# Side-chain preferences of a minibinder against a plant leucine-rich repeat protein

The target was a protein from flowering plants (Mesangiospermae) containing a plant-type leucine-rich repeat N-terminal domain, and the sequence used may represent only one domain of it.

Target sequence: MRKHHKKLVLALLSLVAVVFSATDPNDFAILQAFRGGLENPELLEWPANDDDPCGQSWKHVFCSGLRVAQIQVQNMSLKGVLPQNLNQLTKLQRLGLQKNQFTGALPSLSGLSELQSVYLDANQFD

Starting minibinder, 66 residues: MKLWFKVIVGGEVFYLDSEHLDEFLKLYPRDKEYKDARISVERAPEPEDPELIRRSLERLRELRRR

Predicted starting complex, target first:
């Protein structure tokens, strides 16, 4: 490889890595907190060793680009608490939580400027 | 810019901005009628009729007292 092409190849590898980067790391961290608050997280069928929720292996998660846009977990017998920083999913559009056994406080929805709908009924929030 | 939401709970309708939505979400689980009701929150334009806003805030205030 010629000297100038070596720098170009390294630059292209960096660009390719950026283009194929996984889900926004902050969104991934919030989904990990979501999973971590559950007593029965295996019901989500989220892979244990994957950091790319937008890569289509995380059931019930739907993305706009590399940002989490929907979480649809209605009627899944989920038990546990929601992360109180859920509103840091700043591109969240739809949240379906109804017909589960969620407990504890509902998190703030402040700052969710793209939020279109939330369904909360048939749970045990307090 | 304020974001507005239409909150439907047990057939009753609230029109709330984001701050009052957060308050509603903290309060409704304590209300015996609302905790078991169907609840949906949907993005909506700001109501043109200020009476809808005033009644929503009045009902939220009543919920606060329960």
């Amino acid at each position: 490889m010629r000297k100038h092409h070596k720098k170009l190849v390294l630059a292209l590898l960096s660009l390719v890595a950026v283009v194929f980067s996984a889900t926004d790391p902050n969104d991934f961290a919030i989904l990990q907190a979501f999973r971590g608050g559950l007593e029965n997280p295996e019901l989500l069928e989220w892979p244990a060793n994957d950091d790319d929720p937008c890569g289509q292996s995380w059931k019930h998660v739907f993305c706009s680009g590399l940002r989490v846009a929907q979480i649809q977990v209605q009627n899944m017998s989920l038990k546990g608490v929601l992360p109180q920083n859920l509103n840091q999913l700043t591109k969240l559009q739809r949240l379906g939580l109804q017909k589960n056994q969620f407990t504890g406080a509902l998190p703030s929805l402040s700052g969710l400027s793209e939020l279109q709908s939330v369904y909360l009924d048939a749970n045990q929030f307090d | 810019m304020k974001l507005w939401f239409k909150v439907i709970v047990g057939g009753e309708v609230f029109y709330l901005d984001s701050e009052h939505l957060d308050e509603f979400l903290k309060l409704y689980p304590r209300d015996k009628e609302y905790k078991d009701a169907r609840i949906s929150v949907e993005r909506a334009p700001e109501p043109e009729d200020p009476e809808l806003i005033r009644r929503s805030l009045e009902r939220l205030r009543e919920l606060r007292r329960r």

The site comprised a short target strand, Ser117 to Tyr119, and its flanking loops, which carried the hydrophobic residues Leu106, Leu109, Leu115, Leu120 and Phe125. In the starting design, the binder's third strand paired with the target backbone at Gln116, Val118 and Leu120, while its first helix lay against the loops. All structures and binding outcomes described here were predicted by computation, and none came from an experiment.

## The first helix and the paired strand

The first design changed binder Leu3 to Pro and Leu21 to Glu, and predicted affinity decreased sharply. Leu3 had rested against target Ser113 and Leu21 had grazed target Leu109, but the variant could not be placed reliably on the target. Proline may have distorted its loop, or glutamate may have brought a charge too near a hydrophobic surface.

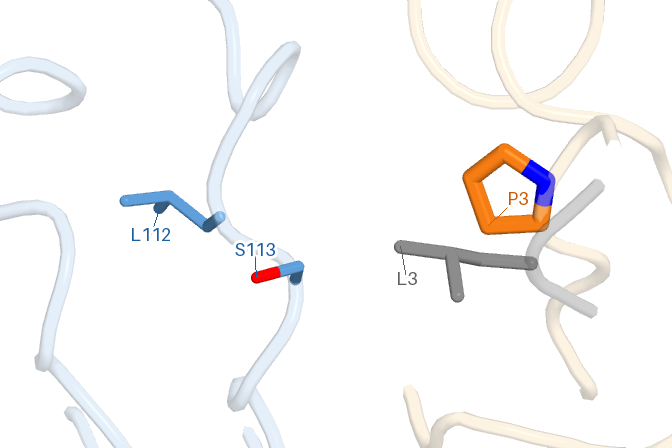
Binder Leu3 to Pro beside target Leu112 and Ser113, with the old side chain in gray, the new one in orange and target residues in blue. Each close-up shows one of several predicted models, with close polar atoms joined by dashes; only those that persist from model to model count as bonds in the text.

Changing binder Pro29 to Ile and Glu42 to Arg was strongly disfavored relative to the start. Ile29 kept the contact with target Phe125 and exchanged Asp126 for Leu106. Arg42 lay against target Gln116 instead of hydrogen bonding to Tyr119, and neighboring binder Arg43 lost its backbone bond to Gln116. Frayed strand pairing was a plausible cause, although neither substitution was isolated.

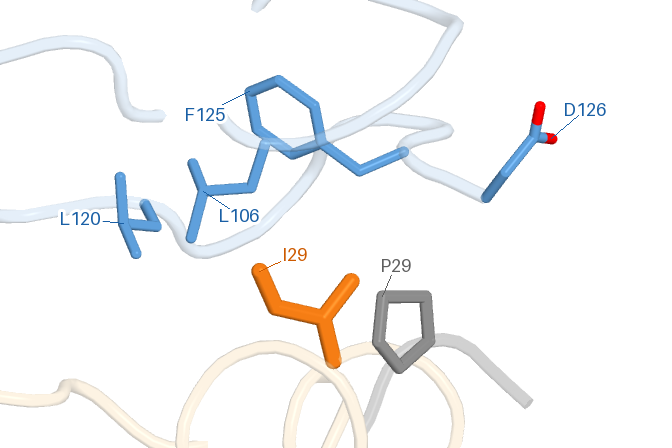
Binder Pro29 to Ile, with target Leu106, Leu120, Phe125 and Asp126.

Predicted affinity increased when binder Pro29 to Leu was combined with Ile39 to Val. Leu29 met target Leu106 and Phe125, while Val39 formed backbone hydrogen bonds with target Leu120 and Asp121 and nestled against both. Binder Leu25 shifted from target Leu109 to Leu120, and binder Tyr34 and Arg43 gained bonds to the target backbone. Helix and strand appeared to fit together better around Leu120, and both substitutions were carried forward.

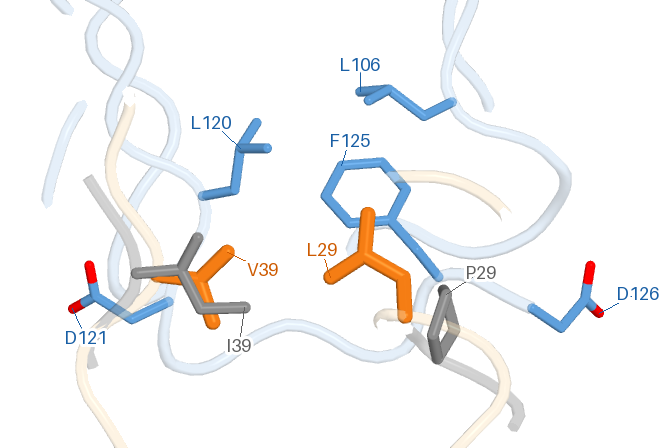
Binder Ile39 to Val and Pro29 to Leu, with target Leu106, Leu120, Asp121, Phe125 and Asp126.

On this new background, binder Leu25 to Ala with Ser40 to Ile caused a large decrease in predicted affinity. Leu25 had bridged target Leu106 and Leu120, and Ser40 had touched target Tyr119. No dependable complex emerged for the variant, possibly because alanine was too short to fill the space between the two leucines.

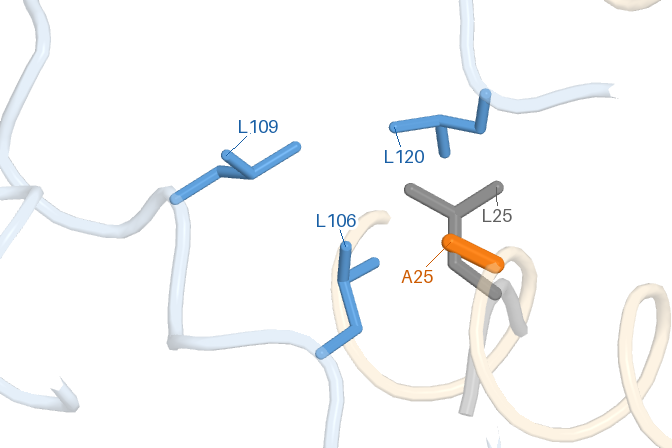
Binder Leu25 to Ala, with target Leu106, Leu109 and Leu120.

## Side chains along the third strand

Binder Leu3 to Tyr and Glu42 to Leu together left predicted affinity essentially unchanged. Tyr3 retained target Ser113 and added Leu112, while Leu42 replaced the hydrogen bond to target Tyr119 with packing against Ser117 and Tyr119. The added packing may have offset the lost bond. Neither substitution was kept.

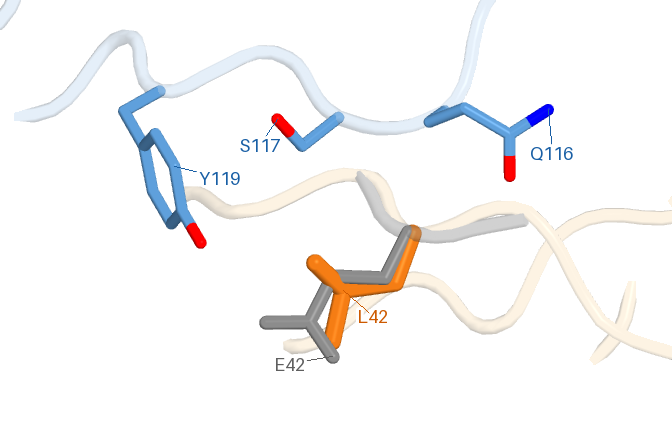
Binder Glu42 to Leu, with target Gln116, Ser117 and Tyr119.

The calculation strongly disfavored binder Arg30 to Ile paired with Glu42 to Asp. Ile30 made fuller contact with target Asp126 than arginine had, but Asp42 only skimmed the target strand and no longer bonded to Tyr119. Binder Tyr34 also lost its bond to the backbone of target Phe125. One methylene shorter than glutamate, aspartate perhaps left a charge near the interface without offering either a bond or leucine's packing.

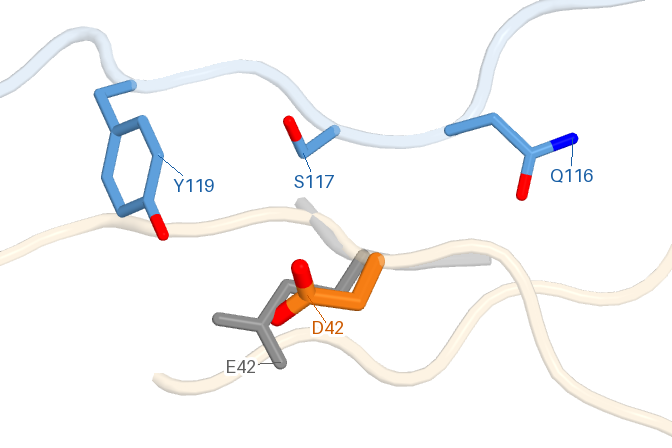
Binder Glu42 to Asp, with target Gln116, Ser117 and Tyr119.

With binder Arg38 to His and Arg43 to Val, predicted affinity decreased steeply. Arg43 had hydrogen bonded to the backbones of target Ser113 and Leu115 and paired with Gln116. Valine, which has no side-chain donor, leaned on Ser113 and Leu115, and its backbone paired with Leu115 instead. His38 turned a glancing contact with target Tyr119 into a closer one, apparently too little to compensate for the rearranged strand end.

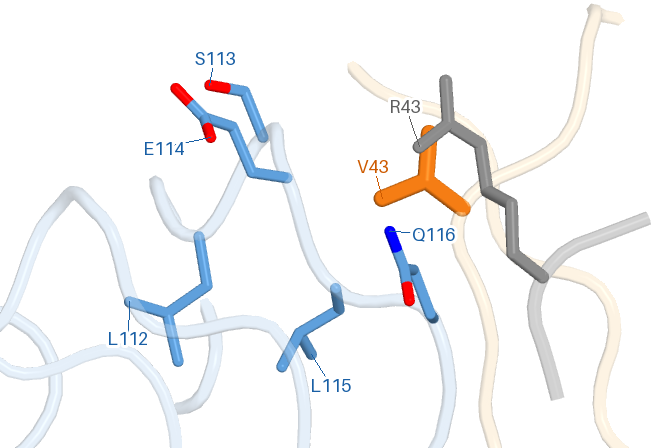
Binder Arg43 to Val, with target Leu112 through Gln116.

A design carrying binder Leu29 to Phe and Arg43 to Glu was heavily disfavored. It gave no trustworthy binding arrangement, so the fate of individual contacts could not be followed. Glutamate cannot replace arginine as a donor to the backbone around target Ser113, and phenylalanine may have been too bulky for leucine's place beside target Leu106 and Phe125. Either could have been responsible.

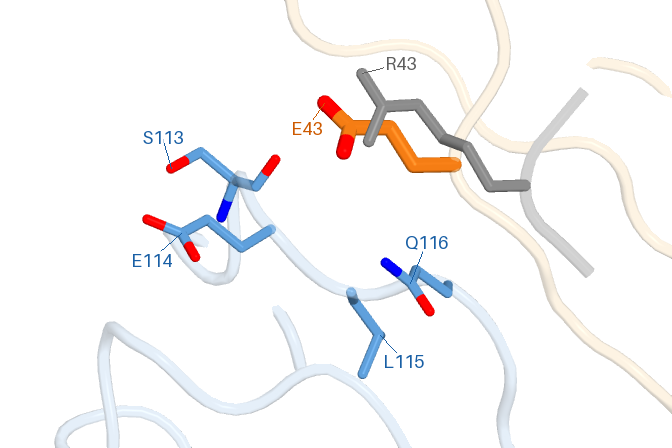
Binder Arg43 to Glu, with target Ser113 through Gln116.

Substituting binder Tyr34 to Thr and Val41 to Tyr greatly decreased predicted affinity. Thr34 made no lasting contact where tyrosine had bonded to the backbones of target Asn123 and Phe125. Tyr41 preserved the pairing with target Val118 and reached Leu109 and Leu115, yet binder Glu42 lost its bond to target Tyr119, and binder Arg43 its bond to target Leu115. The large ring may have displaced its strand neighbors.

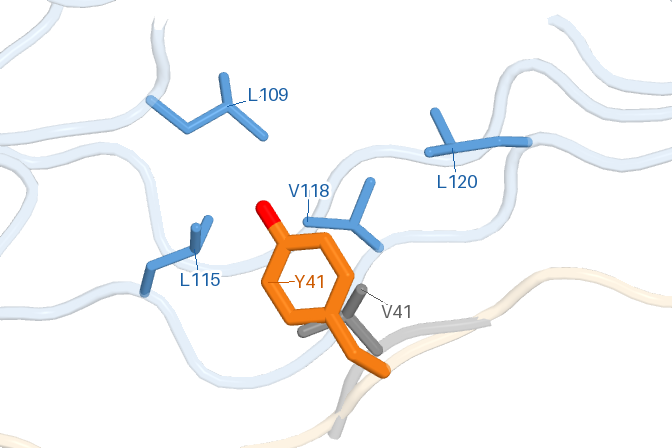
Binder Val41 to Tyr, with target Leu109, Leu115, Val118 and Leu120.

## The helix and the hydrophobic patch

The calculation favored binder Lys26 to Arg together with Tyr28 to Val. Neither position held a persistent target contact before or after. Elsewhere, binder Leu29, Arg30 and Arg38 settled against target Leu120, Asp126 and Asp121, respectively, while the bonds from binder Tyr34 to target Phe125 and binder Glu42 to target Tyr119 disappeared. The effect was presumably indirect, perhaps a reseating of the helix. Both substitutions were retained in the best design so far.

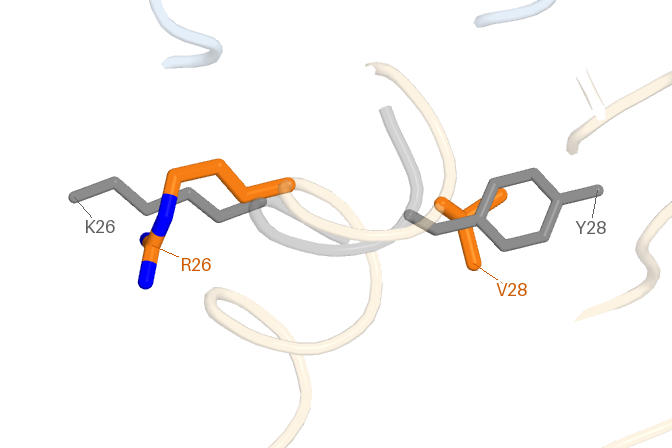
Binder Lys26 to Arg and Tyr28 to Val, with no target residue near enough to be drawn.

Predicted affinity decreased markedly with binder Leu25 to Phe and Leu29 to Tyr. Both leucines had contacted target Leu106 and Leu120, with Leu29 also reaching Phe125, whereas the aromatic variant had no reliably modelled position on the target. Two rigid rings probably overcrowded this shared patch.

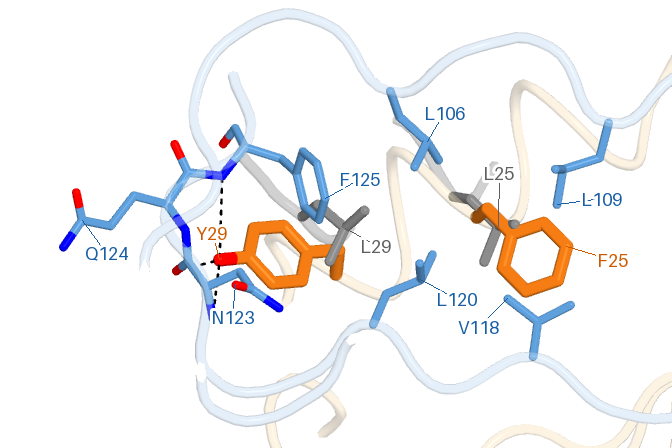
Binder Leu29 to Tyr and Leu25 to Phe, with target residues including Leu106, Leu120 and Phe125.

Binder Asp22 to Tyr with Ser40 to Ile was neither favored nor disfavored, and was not adopted. Tyr22 traded hydrogen bonds to target Ser108 and the Leu109 backbone for one to the Leu106 backbone, and lay along Leu106 to Ser108. Ile40 stayed on target Tyr119, and binder Arg38 gained a salt bridge to target Asp121. The tolerance of Ile40 here suggested that Leu25 to Ala had driven the earlier loss, although the backgrounds differed.

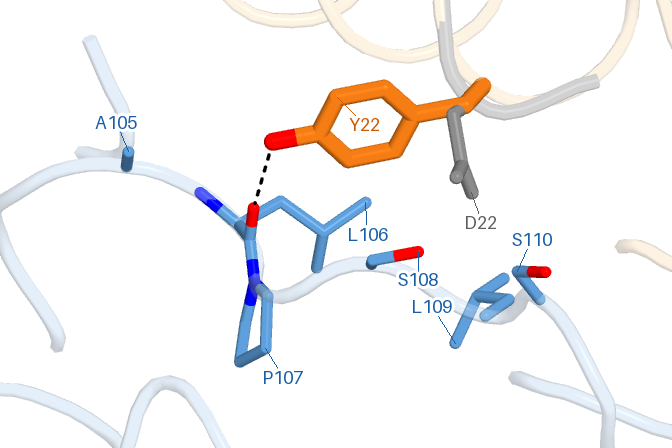
Binder Asp22 to Tyr, with target Ala105 through Ser110.

Reverting binder Val39 to Ile while changing Val41 to Phe produced a large decrease in predicted affinity. Both positions kept their backbone pairing, and Phe41 extended beyond target Val118 to Leu109, Leu115 and Leu120. However, Ile39 no longer packed against Leu120, nor binder Arg43 against target Gln116. As with tyrosine, a ring at position 41 touched more of the target but may have spoiled the surrounding fit.

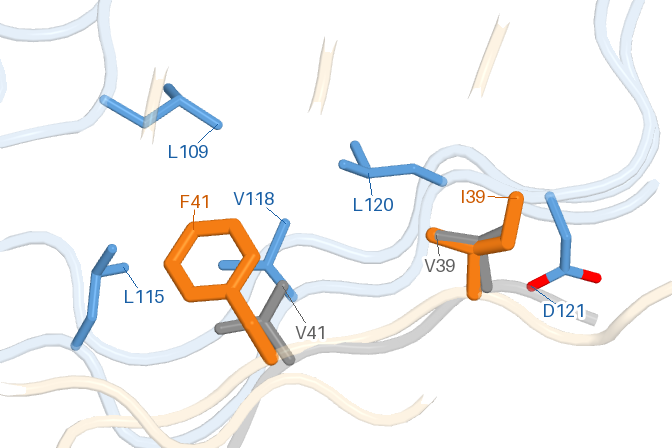
Binder Val41 to Phe and Val39 to Ile, with target Leu109, Leu115, Val118, Leu120 and Asp121.

## The binder's N-terminal segment

No appreciable change in predicted affinity followed binder Ile8 to Met and Arg55 to Glu. These positions, in the first strand and second helix, made no sustained target contact in either form. The best design so far was left as it stood.

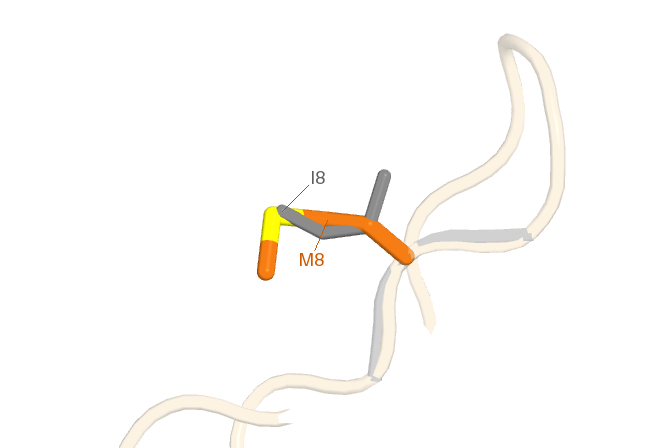
Binder Ile8 to Met, with no target residue within drawing range.

Binder Phe5 to Trp combined with Leu21 to Met was strongly disfavored by the calculation. Their marginal contacts with target Leu115 and Leu109, respectively, became firmer, but binder Val39, Val41 and Arg43 lost their packing against target Leu120, Val118 and Gln116. Larger or longer side chains at the rim may have levered the third strand away.

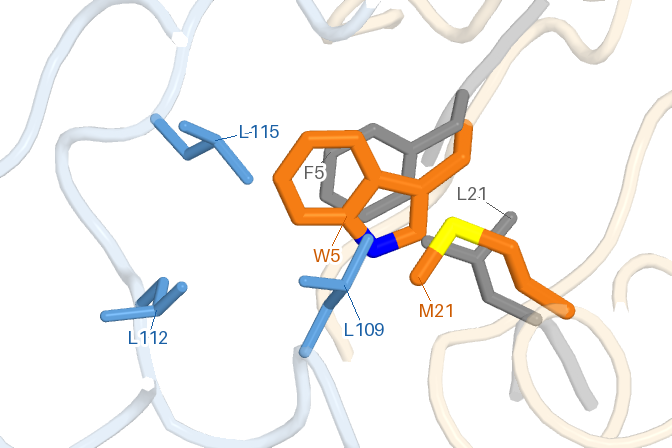
Binder Phe5 to Trp and Leu21 to Met, with target Leu109, Leu112 and Leu115.

Changing binder Leu3 to Glu and Leu25 to Met decreased predicted affinity by a wide margin. Glu3 left target Ser113 and hydrogen bonded to Ser110 and the Gly111 backbone, while Met25 held target Leu106 but not Leu120. Binder Val39 and Val41 lost packing against target Leu120 and Val118, and binder Asp22 lost its bond to target Leu109. The new peripheral bonds seemed a poor exchange for central packing.

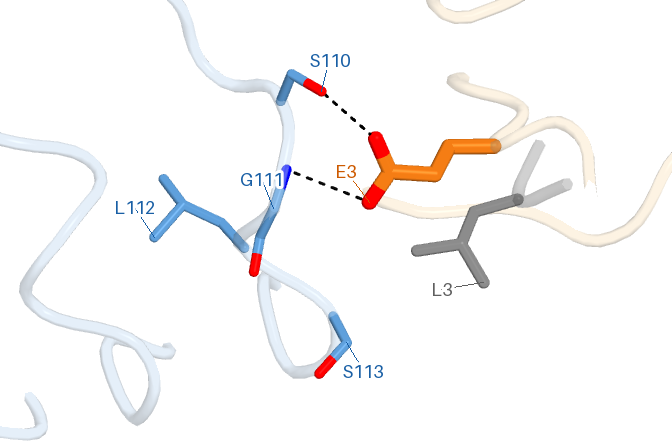
Binder Leu3 to Glu, with target Ser110 through Ser113.

## The interface as a whole

The best design overall carried binder Lys26 to Arg, Tyr28 to Val, Pro29 to Leu and Ile39 to Val. Its predicted affinity was far higher than that of the start, and its interface was modelled with confidence.

Final sequence: MKLWFKVIVGGEVFYLDSEHLDEFLRLVLRDKEYKDARVSVERAPEPEDPELIRRSLERLRELRRR

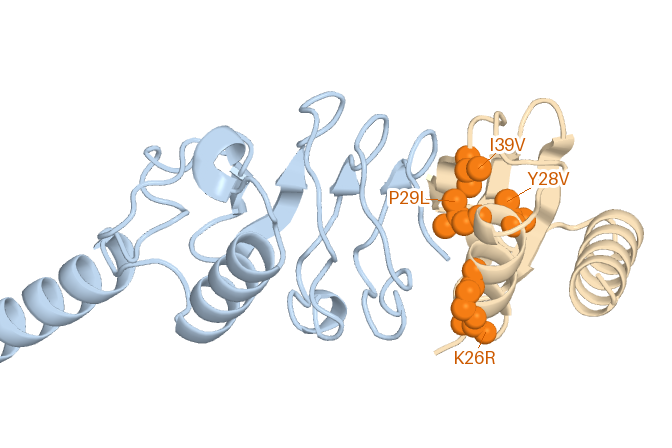
The whole final complex, with the target in pale blue, the binder in pale orange and side chains that differ from the start as orange spheres.

Because substitutions came in pairs, preferences at single positions remained inferences. The predictions favored a binder strand paired with target Gln116, Val118 and Leu120, bearing compact valines at positions 39 and 41 and an arginine at 43 to bond with the backbone of target Ser113. On the binder helix, they favored leucines at 25 and 29 covering target Leu106, Leu120 and Phe125, supported indirectly by the Arg26 and Val28 pair. Binder position 22 accepted Asp or Tyr, position 40 Ser or Ile, position 3 Leu or Tyr, and position 42 Glu or Leu.

The calculation disfavored designs with aromatic rings at binder positions 25, 29 or 41, Ala or Met at 25, Asp or Arg at 42, or Val or Glu at 43. Above all, it favored preserving the close fit of strand and helix over adding contacts at the rim.